Nanobody variants against a YceI-like protein

The starting design is a 119-residue nanobody that sits mainly against the beta strands of its target, a lipid/polyisoprenoid-binding YceI-like domain-containing protein from Sphingobacteriaceae. All structures and binding outcomes here are computational estimates, and none has been measured.

Target sequence: MIKKTTLALLLLLLATAPVFAQQHYRLDVKKSKLLWKVATIGNHNGYLLFNDGRMDVTDKGEPITGYFTMDMKSIRSQDGSTAADRAKVDKEITTPGFFDTEAYPTATMEVKQITPTGNAGVYRIKGNLTIKGISNPVELSATIGKNGDTITAKADAGIDRSKWRIDFHEEKKGWDPVATLKDNLISNDIAVTLDLTFTKQ

Starting design: EVQLVESGGGVVQPGGSLRLSCAASGSISNIKSMYWYRQAAGIERELIATISSDDTTKYVDSVKGRFTISRDNSENTMYLQMNSLRAEDTGLYYCAAIKVEGGKLYDYWGQGTLVTVSS

Structure prediction before any mutation:
């Protein structure tokens, strides 16, 4: 009697061990945006839209995973004073020498490591960014907040476009002095601002 | 369509080892990240291990140092080597995969394989 009761109580205590619950979030592509800036004579800026994204979190909203796809055909400049000026920039950045968006319409970000910082809600994110079929590691800091069934993530990052061969040179062409001149006139650093919204699945 | 089939579950004593397999079939060409999840009775499914598209691995603290995720791309099979098993490792083990197609993310899940750690 007593031994069976003691065993049942022990099994009950083991069954009540704490377990955290994971929650699944989907990117709200309509409420999410990427803003880009490139330092050059005149400076250029614009936006890029997402196709899809997901993030898993703990019940406290701490990120665990992330995977995002970006619509490279959505890239647009915003700084030109006329529609013709903007169209000229938009054509240039979609060519094979730049983003080559016809051949590579999707870019992806695969989050590989998430490390909390000393600041609440701020995380260091390491991931693999694929543009033009070329994958490189990136690191950024993101501020992530949970409000009910909504998560927001905000980050600023810089990427070196040369690591993805975004340099005006077409791969199937030889040395190109015009492409070399264009590459030299535009900063390698692309500043990126992320403002992401996720809803619970 | 992607299908994931787990195998290798069973009954093992504490301190024992098991190797789980997850065989992928169908239209697998754009599978990127793969995952192991586990579900104990009365508890929601939890992520325990990740293998990225470049074979980078990540583990939750409760299994780190005891479990090893790996992948054999020539056989389209992911593995979970589980060593030093404990009673709290008992549960249904699922593999999962993310595929990118047309810019969209598709999640695929296996049916699960049962692992029981008991005396």
């Amino acid at each position: 009697m007593i031994k069976k009761t003691t065993l049942a109580l022990l099994l009950l205590l083991l069954a009540t061990a704490p377990v955290f619950a994971q929650q699944h979030y989907r990117l709200d592509v309509k409420k999410s945006k990427l803003l880009w800036k490139v330092a050059t004579i005149g400076n250029h800026n614009g936006y890029l839209l997402f196709n899809d994204g997901r993030m898993d979190v703990t019940d406290k909203g701490e990120p665990i995973t992330g995977y995002f796809t970006m619509d490279m055909k959505s890239i647009r400049s915003q700084d030109g004073s006329t529609a013709a000026d903007r169209a000229k920039v938009d054509k240039e950045i979609t060519t094979p020498g730049f983003f080559d968006t016809e051949a590579y319409p999707t870019a992806t970000m695969e989050v590989k490591q998430i490390t909390p910082t000393g600041n609440a809600g701020v995380y260091r994110i390491k991931g693999n960014l694929t543009i033009k079929g070329i994958s490189n590691p990136v690191e950024l800091s993101a501020t992530i907040g949970k409000n009910g069934d909504t998560i927001t993530a905000k980050a600023d990052a810089g990427i070196d476009r040369s690591k993805w061969r975004i340099d005006f040179h077409e791969e199937k062409k030889g040395w190109d002095p015009v492409a070399t001149l264009k590459d030299n006139l535009i900063s390698n650093d692309i500043a990126v601002t992320l403002d992401l919204t996720f809803t619970k699945q | 369509e992607v299908q994931l089939v787990e195998s290798g579950g069973g009954v093992v004593q504490p301190g024992g080892s098991l190797r789980l397999s997850c065989a992928a079939s169908g239209s697998i060409s754009n599978i990127k990240s793969m995952y192991w999840y586990r579900q104990a009775a009365g508890i929601e499914r939890e992520l325990i291990a990740t293998i990225s598209s470049d074979d980078t691995t990540k583990y939750v603290d409760s299994v780190k140092g005891r479990f090893t995720i790996s992948r054999d791309n020539s056989e389209n099979t992911m593995y979970l080597q589980m060593n030093s098993l404990r009673a709290e490792d008992t549960g249904l083990y699922y593999c999962a995969a993310i595929k990118v197609e047309g810019g969209k993310l598709y999640d695929y899940w296996g049916q699960g394989t049962l692992v029981t750690v008991s005396s």

Numbering runs sequentially along each chain, not by an antibody scheme. In the binder's CDR1 loop, K32 rests on target Y67 and S33 hydrogen-bonds to target E110. In CDR2, S53 also bonds to target E110, while D54 forms a salt bridge with target K112. CDR3 lays I98, V100 and L105 across target R54, Y67 and T69, and its D107 pairs with target R26 and R54.

What happens with S33L in the binder's CDR1?

Prediction: The variant comes out far behind the starting design and cannot be placed reliably. Leucine lacks the hydroxyl that bonds to target E110, and probably puts nonpolar bulk beside that charge.

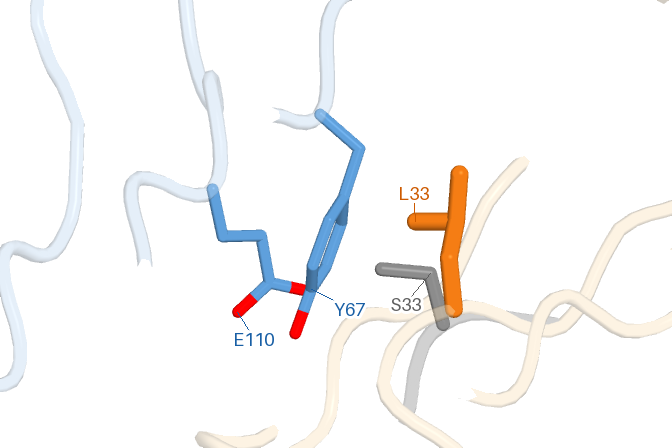
S33L, overlaid on the earlier pose near target Y67 and E110, with the old side chain gray, the new one orange and target residues blue. Here and below, any dashes link polar atoms that lie close in one sampled model; only those that persist from model to model count as bonds in the text.

How does I98W in CDR3 fare?

Prediction: It is predicted to bind much more weakly. Isoleucine lies against target R54, whereas the tryptophan variant has no dependable placement, suggesting too little room for a double ring.

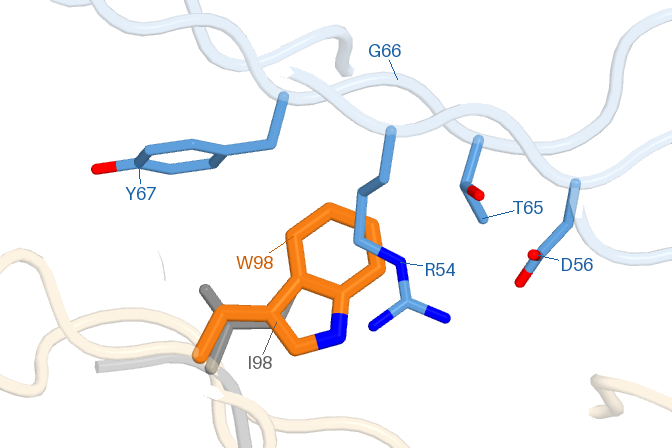
I98W beside target R54, D56, T65 and Y67.

What if S33L is paired with K58E in CDR2?

Prediction: The pair scores below the start, with an uncertain pose. It removes the side chains that bond to target E110 and to the backbone of target I64. The drop is smaller than with S33L alone, which the contacts do not explain.

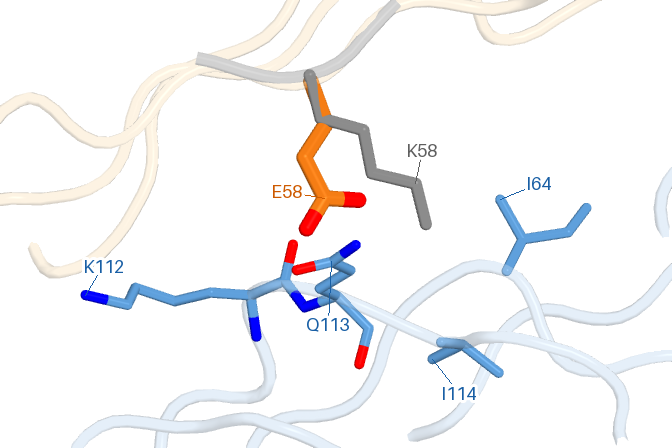
K58E, overlaid on the earlier pose near target I64, K112 and Q113.

What does I98V do in CDR3?

Prediction: It is predicted to be harmless, ranking about level with the start. Valine is one carbon smaller but still meets target R54. The mutation is not carried forward.

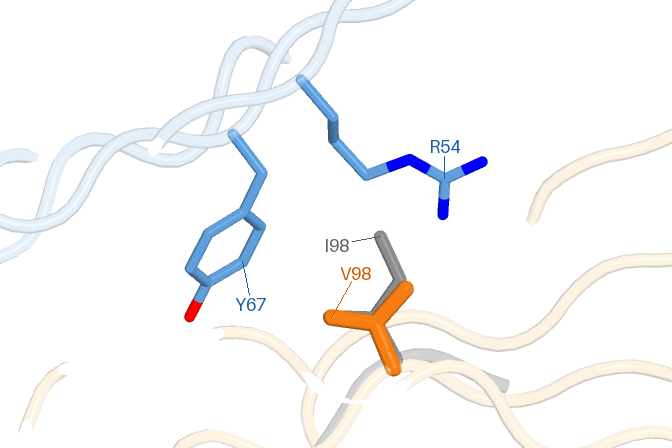
I98V beside target R54 and Y67.

How do K32L in CDR1 and S52R in CDR2 perform together?

Prediction: They score far below the start, and the model settles on no clear pose. Binder K32 originally touches target Y67, and binder S52 touches target K112. Arginine could repel that target lysine, though either mutation may be responsible.

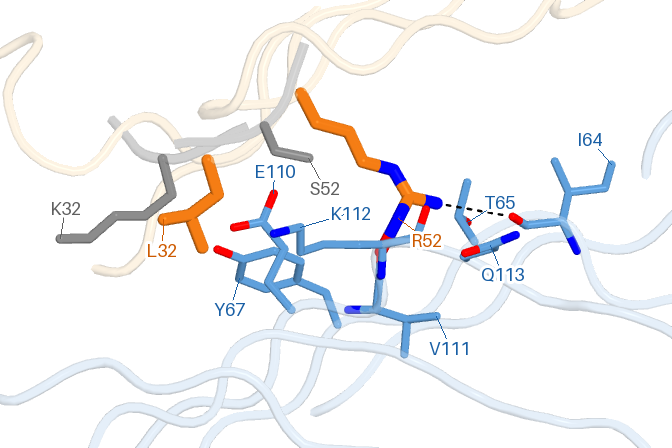
S52R and K32L among target T65, Y67, E110 and K112.

What about K32W in CDR1 with S53Y in CDR2?

Prediction: This pair is predicted to be very harmful, and its contacts cannot be trusted. Large rings replace the lysine on target Y67 and the serine bonded to target E110. Crowding is plausible, but the two effects cannot be separated.

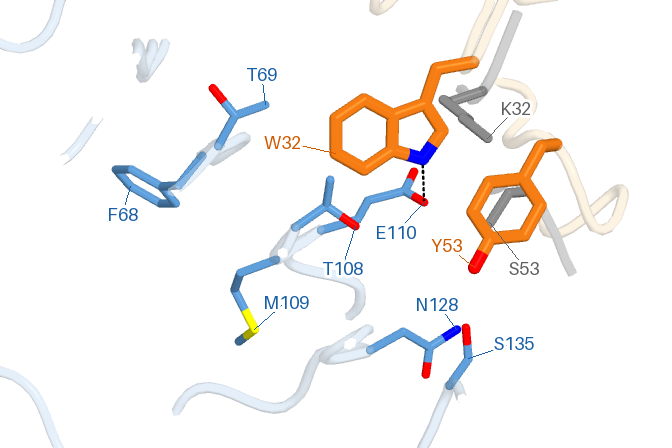
K32W and S53Y near target F68, T69, T108 and E110.

Where does T56W in CDR2 rank?

Prediction: It comes out about even with the start and is not kept. Tryptophan preserves threonine's contact with target K112 and reaches target Q113, while framework I43 loses touch with target V19. Bulk seems tolerated here without being rewarded.

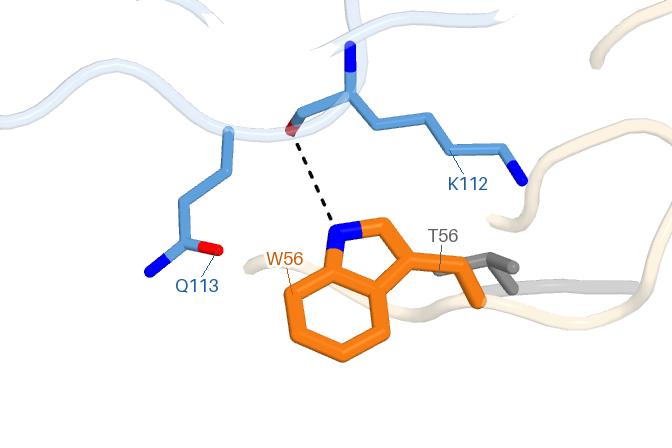
T56W beside target K112 and Q113.

What follows from L105M in CDR3?

Prediction: The variant is predicted to bind far more weakly and has no reliable pose. The original leucine nestles against target D52, G53, R54, Y67 and T69, with its backbone bonded to target R26 and D52. Methionine is also nonpolar, so leucine's branched shape probably matters.

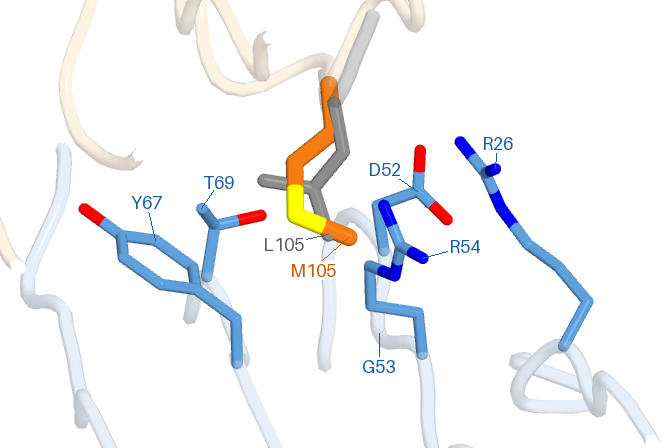
L105M among target R26, D52, G53, R54, Y67 and T69.

How does K32L in CDR1 fare alongside T56S in CDR2?

Prediction: The variant falls behind the start, and its placement is uncertain. The mutations may disturb packing on target Y67 and K112, respectively, but neither is tested alone.

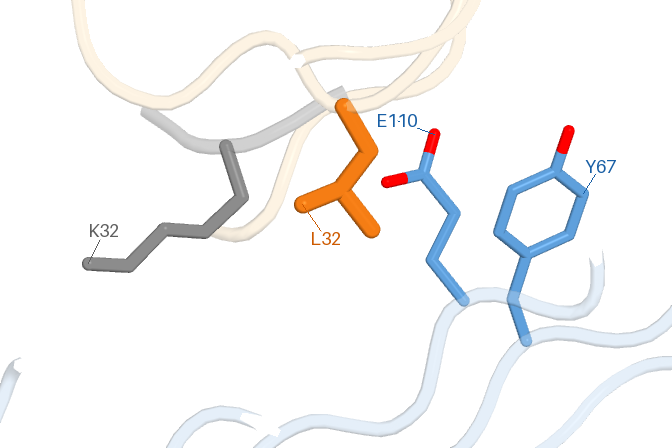
K32L beside target Y67 and E110.

What is the effect of V100M in CDR3?

Prediction: It scores far below the start. Compact valine fits against target Y67 and T69. The longer methionine may overfill that space, although no trustworthy structure is available to show it.

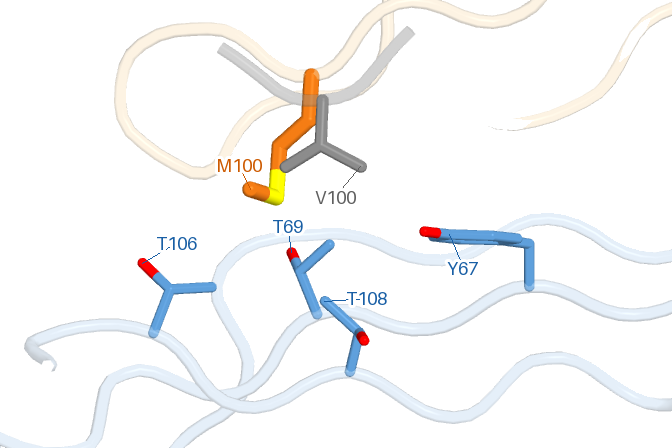
V100M near target Y67, T69, T106 and T108.

What happens with K58R in CDR2?

Prediction: It comes out ahead and becomes the best design so far. Both lysine and arginine hydrogen-bond to the backbone of target I64, so the contacts do not explain the gain. Arginine's broader charged group may offer better bonding geometry.

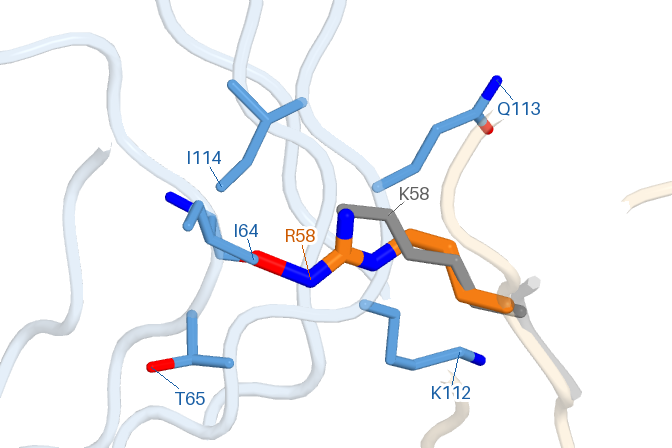
K58R near target I64, T65, K112 and Q113.

With K58R in place, what does I98L do in CDR3?

Prediction: The variant is predicted to bind more tightly, and I98L is carried forward. Leucine keeps the contact with target R54 and adds target Y67. Given the valine and tryptophan results, moderate size with a different branch point seems to suit this spot. Elsewhere, binder S52 gains a hydrogen bond to target K112, while binder S53 loses its bonds to target E110 and binder V100 leaves target T69.

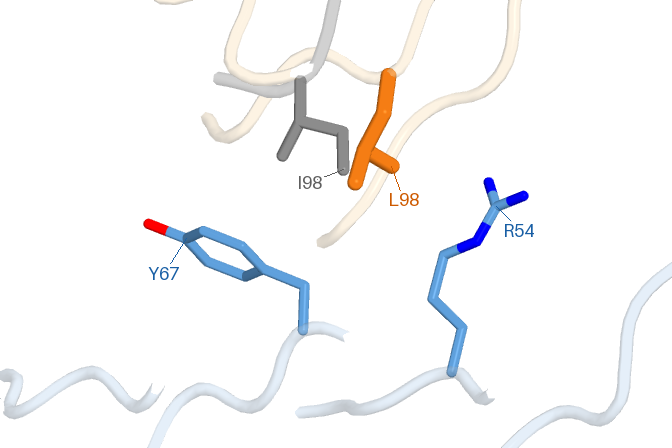
I98L beside target R54 and Y67.

What if R58K now returns lysine to CDR2?

Prediction: It scores below the best design so far, so arginine stays. With binder L98 present, the arginine lies against target T65 and Q113. Lysine instead bonds to the backbone of target I64, and binder S52 gains a bond to target E110, but these apparently do not make up for arginine's packing.

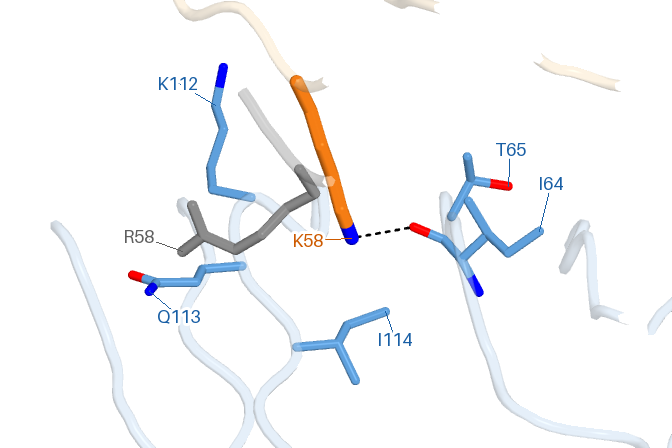
R58K near target I64, T65, K112 and Q113.

How do S52L in CDR2 and K104R in CDR3 perform together?

Prediction: They come out far ahead of the best design so far, and both are kept. Binder L52 trades serine's hydrogen bond to target K112 for packing on target T65, E110 and K112. Binder R104 gives up lysine's bond to the backbone of target N51 and its contact with target D52, and sits near the similarly charged target R26.

The pose also shifts: binder Y35 meets target R54, binder S53 regains its bonds to target E110, and binder T56 leaves target K112. Leucine lying along the carbon portions of polar side chains is a plausible source of the gain, but no variant isolates either mutation.

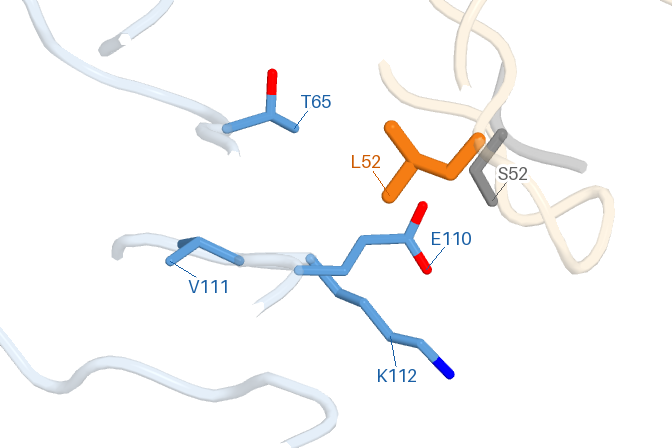
S52L among target T65, E110, V111 and K112.

What does G103F do in CDR3?

Prediction: It is predicted to be very harmful relative to the best design so far, and the pose becomes unreliable. Glycine's backbone bonds to target T69, a close approach that a phenyl ring may obstruct.

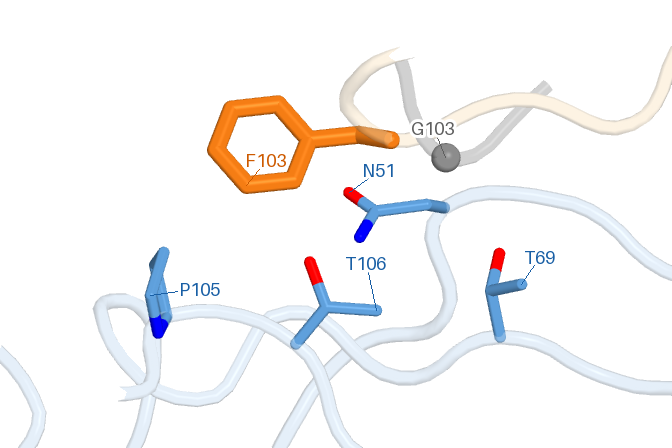
G103F near target N51, T69, P105 and T106.

What about L98A with G103D, both in CDR3?

Prediction: The pair lands far behind the best design so far, with no convincing placement. Alanine is probably too short to span target R54 and Y67, and aspartate may strain the backbone that bonds to target T69. Their separate contributions are unknown.

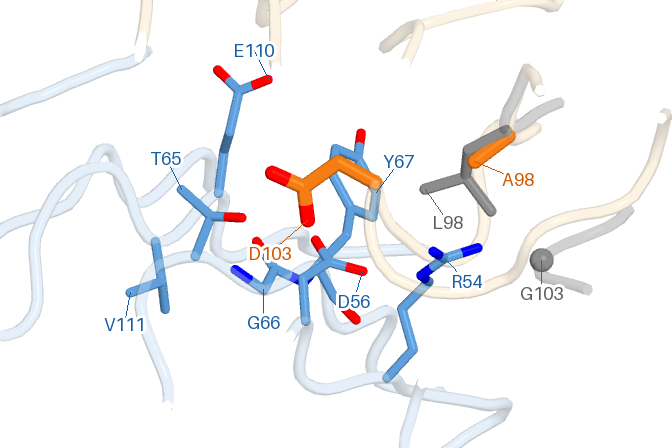
G103D and L98A, overlaid on the earlier pose with target R54, D56, T65, Y67 and E110.

The best design overall carries S52L, K58R, I98L and K104R. It has a confidently modelled interface and is predicted to bind much more tightly than the start.

Final design: EVQLVESGGGVVQPGGSLRLSCAASGSISNIKSMYWYRQAAGIERELIATILSDDTTRYVDSVKGRFTISRDNSENTMYLQMNSLRAEDTGLYYCAALKVEGGRLYDYWGQGTLVTVSS

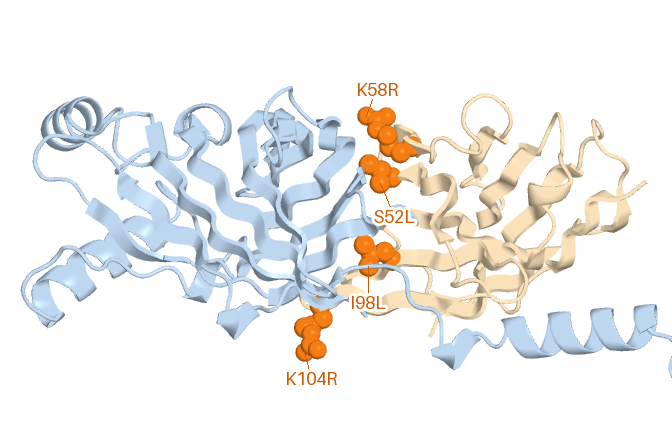
The whole final complex, with the target pale blue, the binder pale orange and the side chains that differ from the start as orange spheres.

Against this target, the predictions favor closely fitted, branched nonpolar side chains in CDR3. Binder L98, V100 and L105 cover the patch around target R54 and Y67. Beside them, binder G103 and L105 supply backbone hydrogen bonds, and acidic D107 pairs with target R54.

In CDR2, they favor arginine over lysine at binder position 58, where in the final model it packs against target T65 and Q113 and bonds to target Q113 and the backbone of target K112. Binder S53 offers a small hydroxyl to target E110, and binder D54 a negative charge to target K112. Binder L52 and R104 are supported only as a pair, while binder position 56 tolerates a large ring in the starting design.

The predictions argue against leucine at binder position 33, tryptophan at 98, methionine at 100 or 105, and phenylalanine at 103. Every variant that replaces binder K32 also falls behind, although always with a second mutation present. Overall, they favor side chains shaped to the target's strand surface over simply larger or more hydrophobic ones.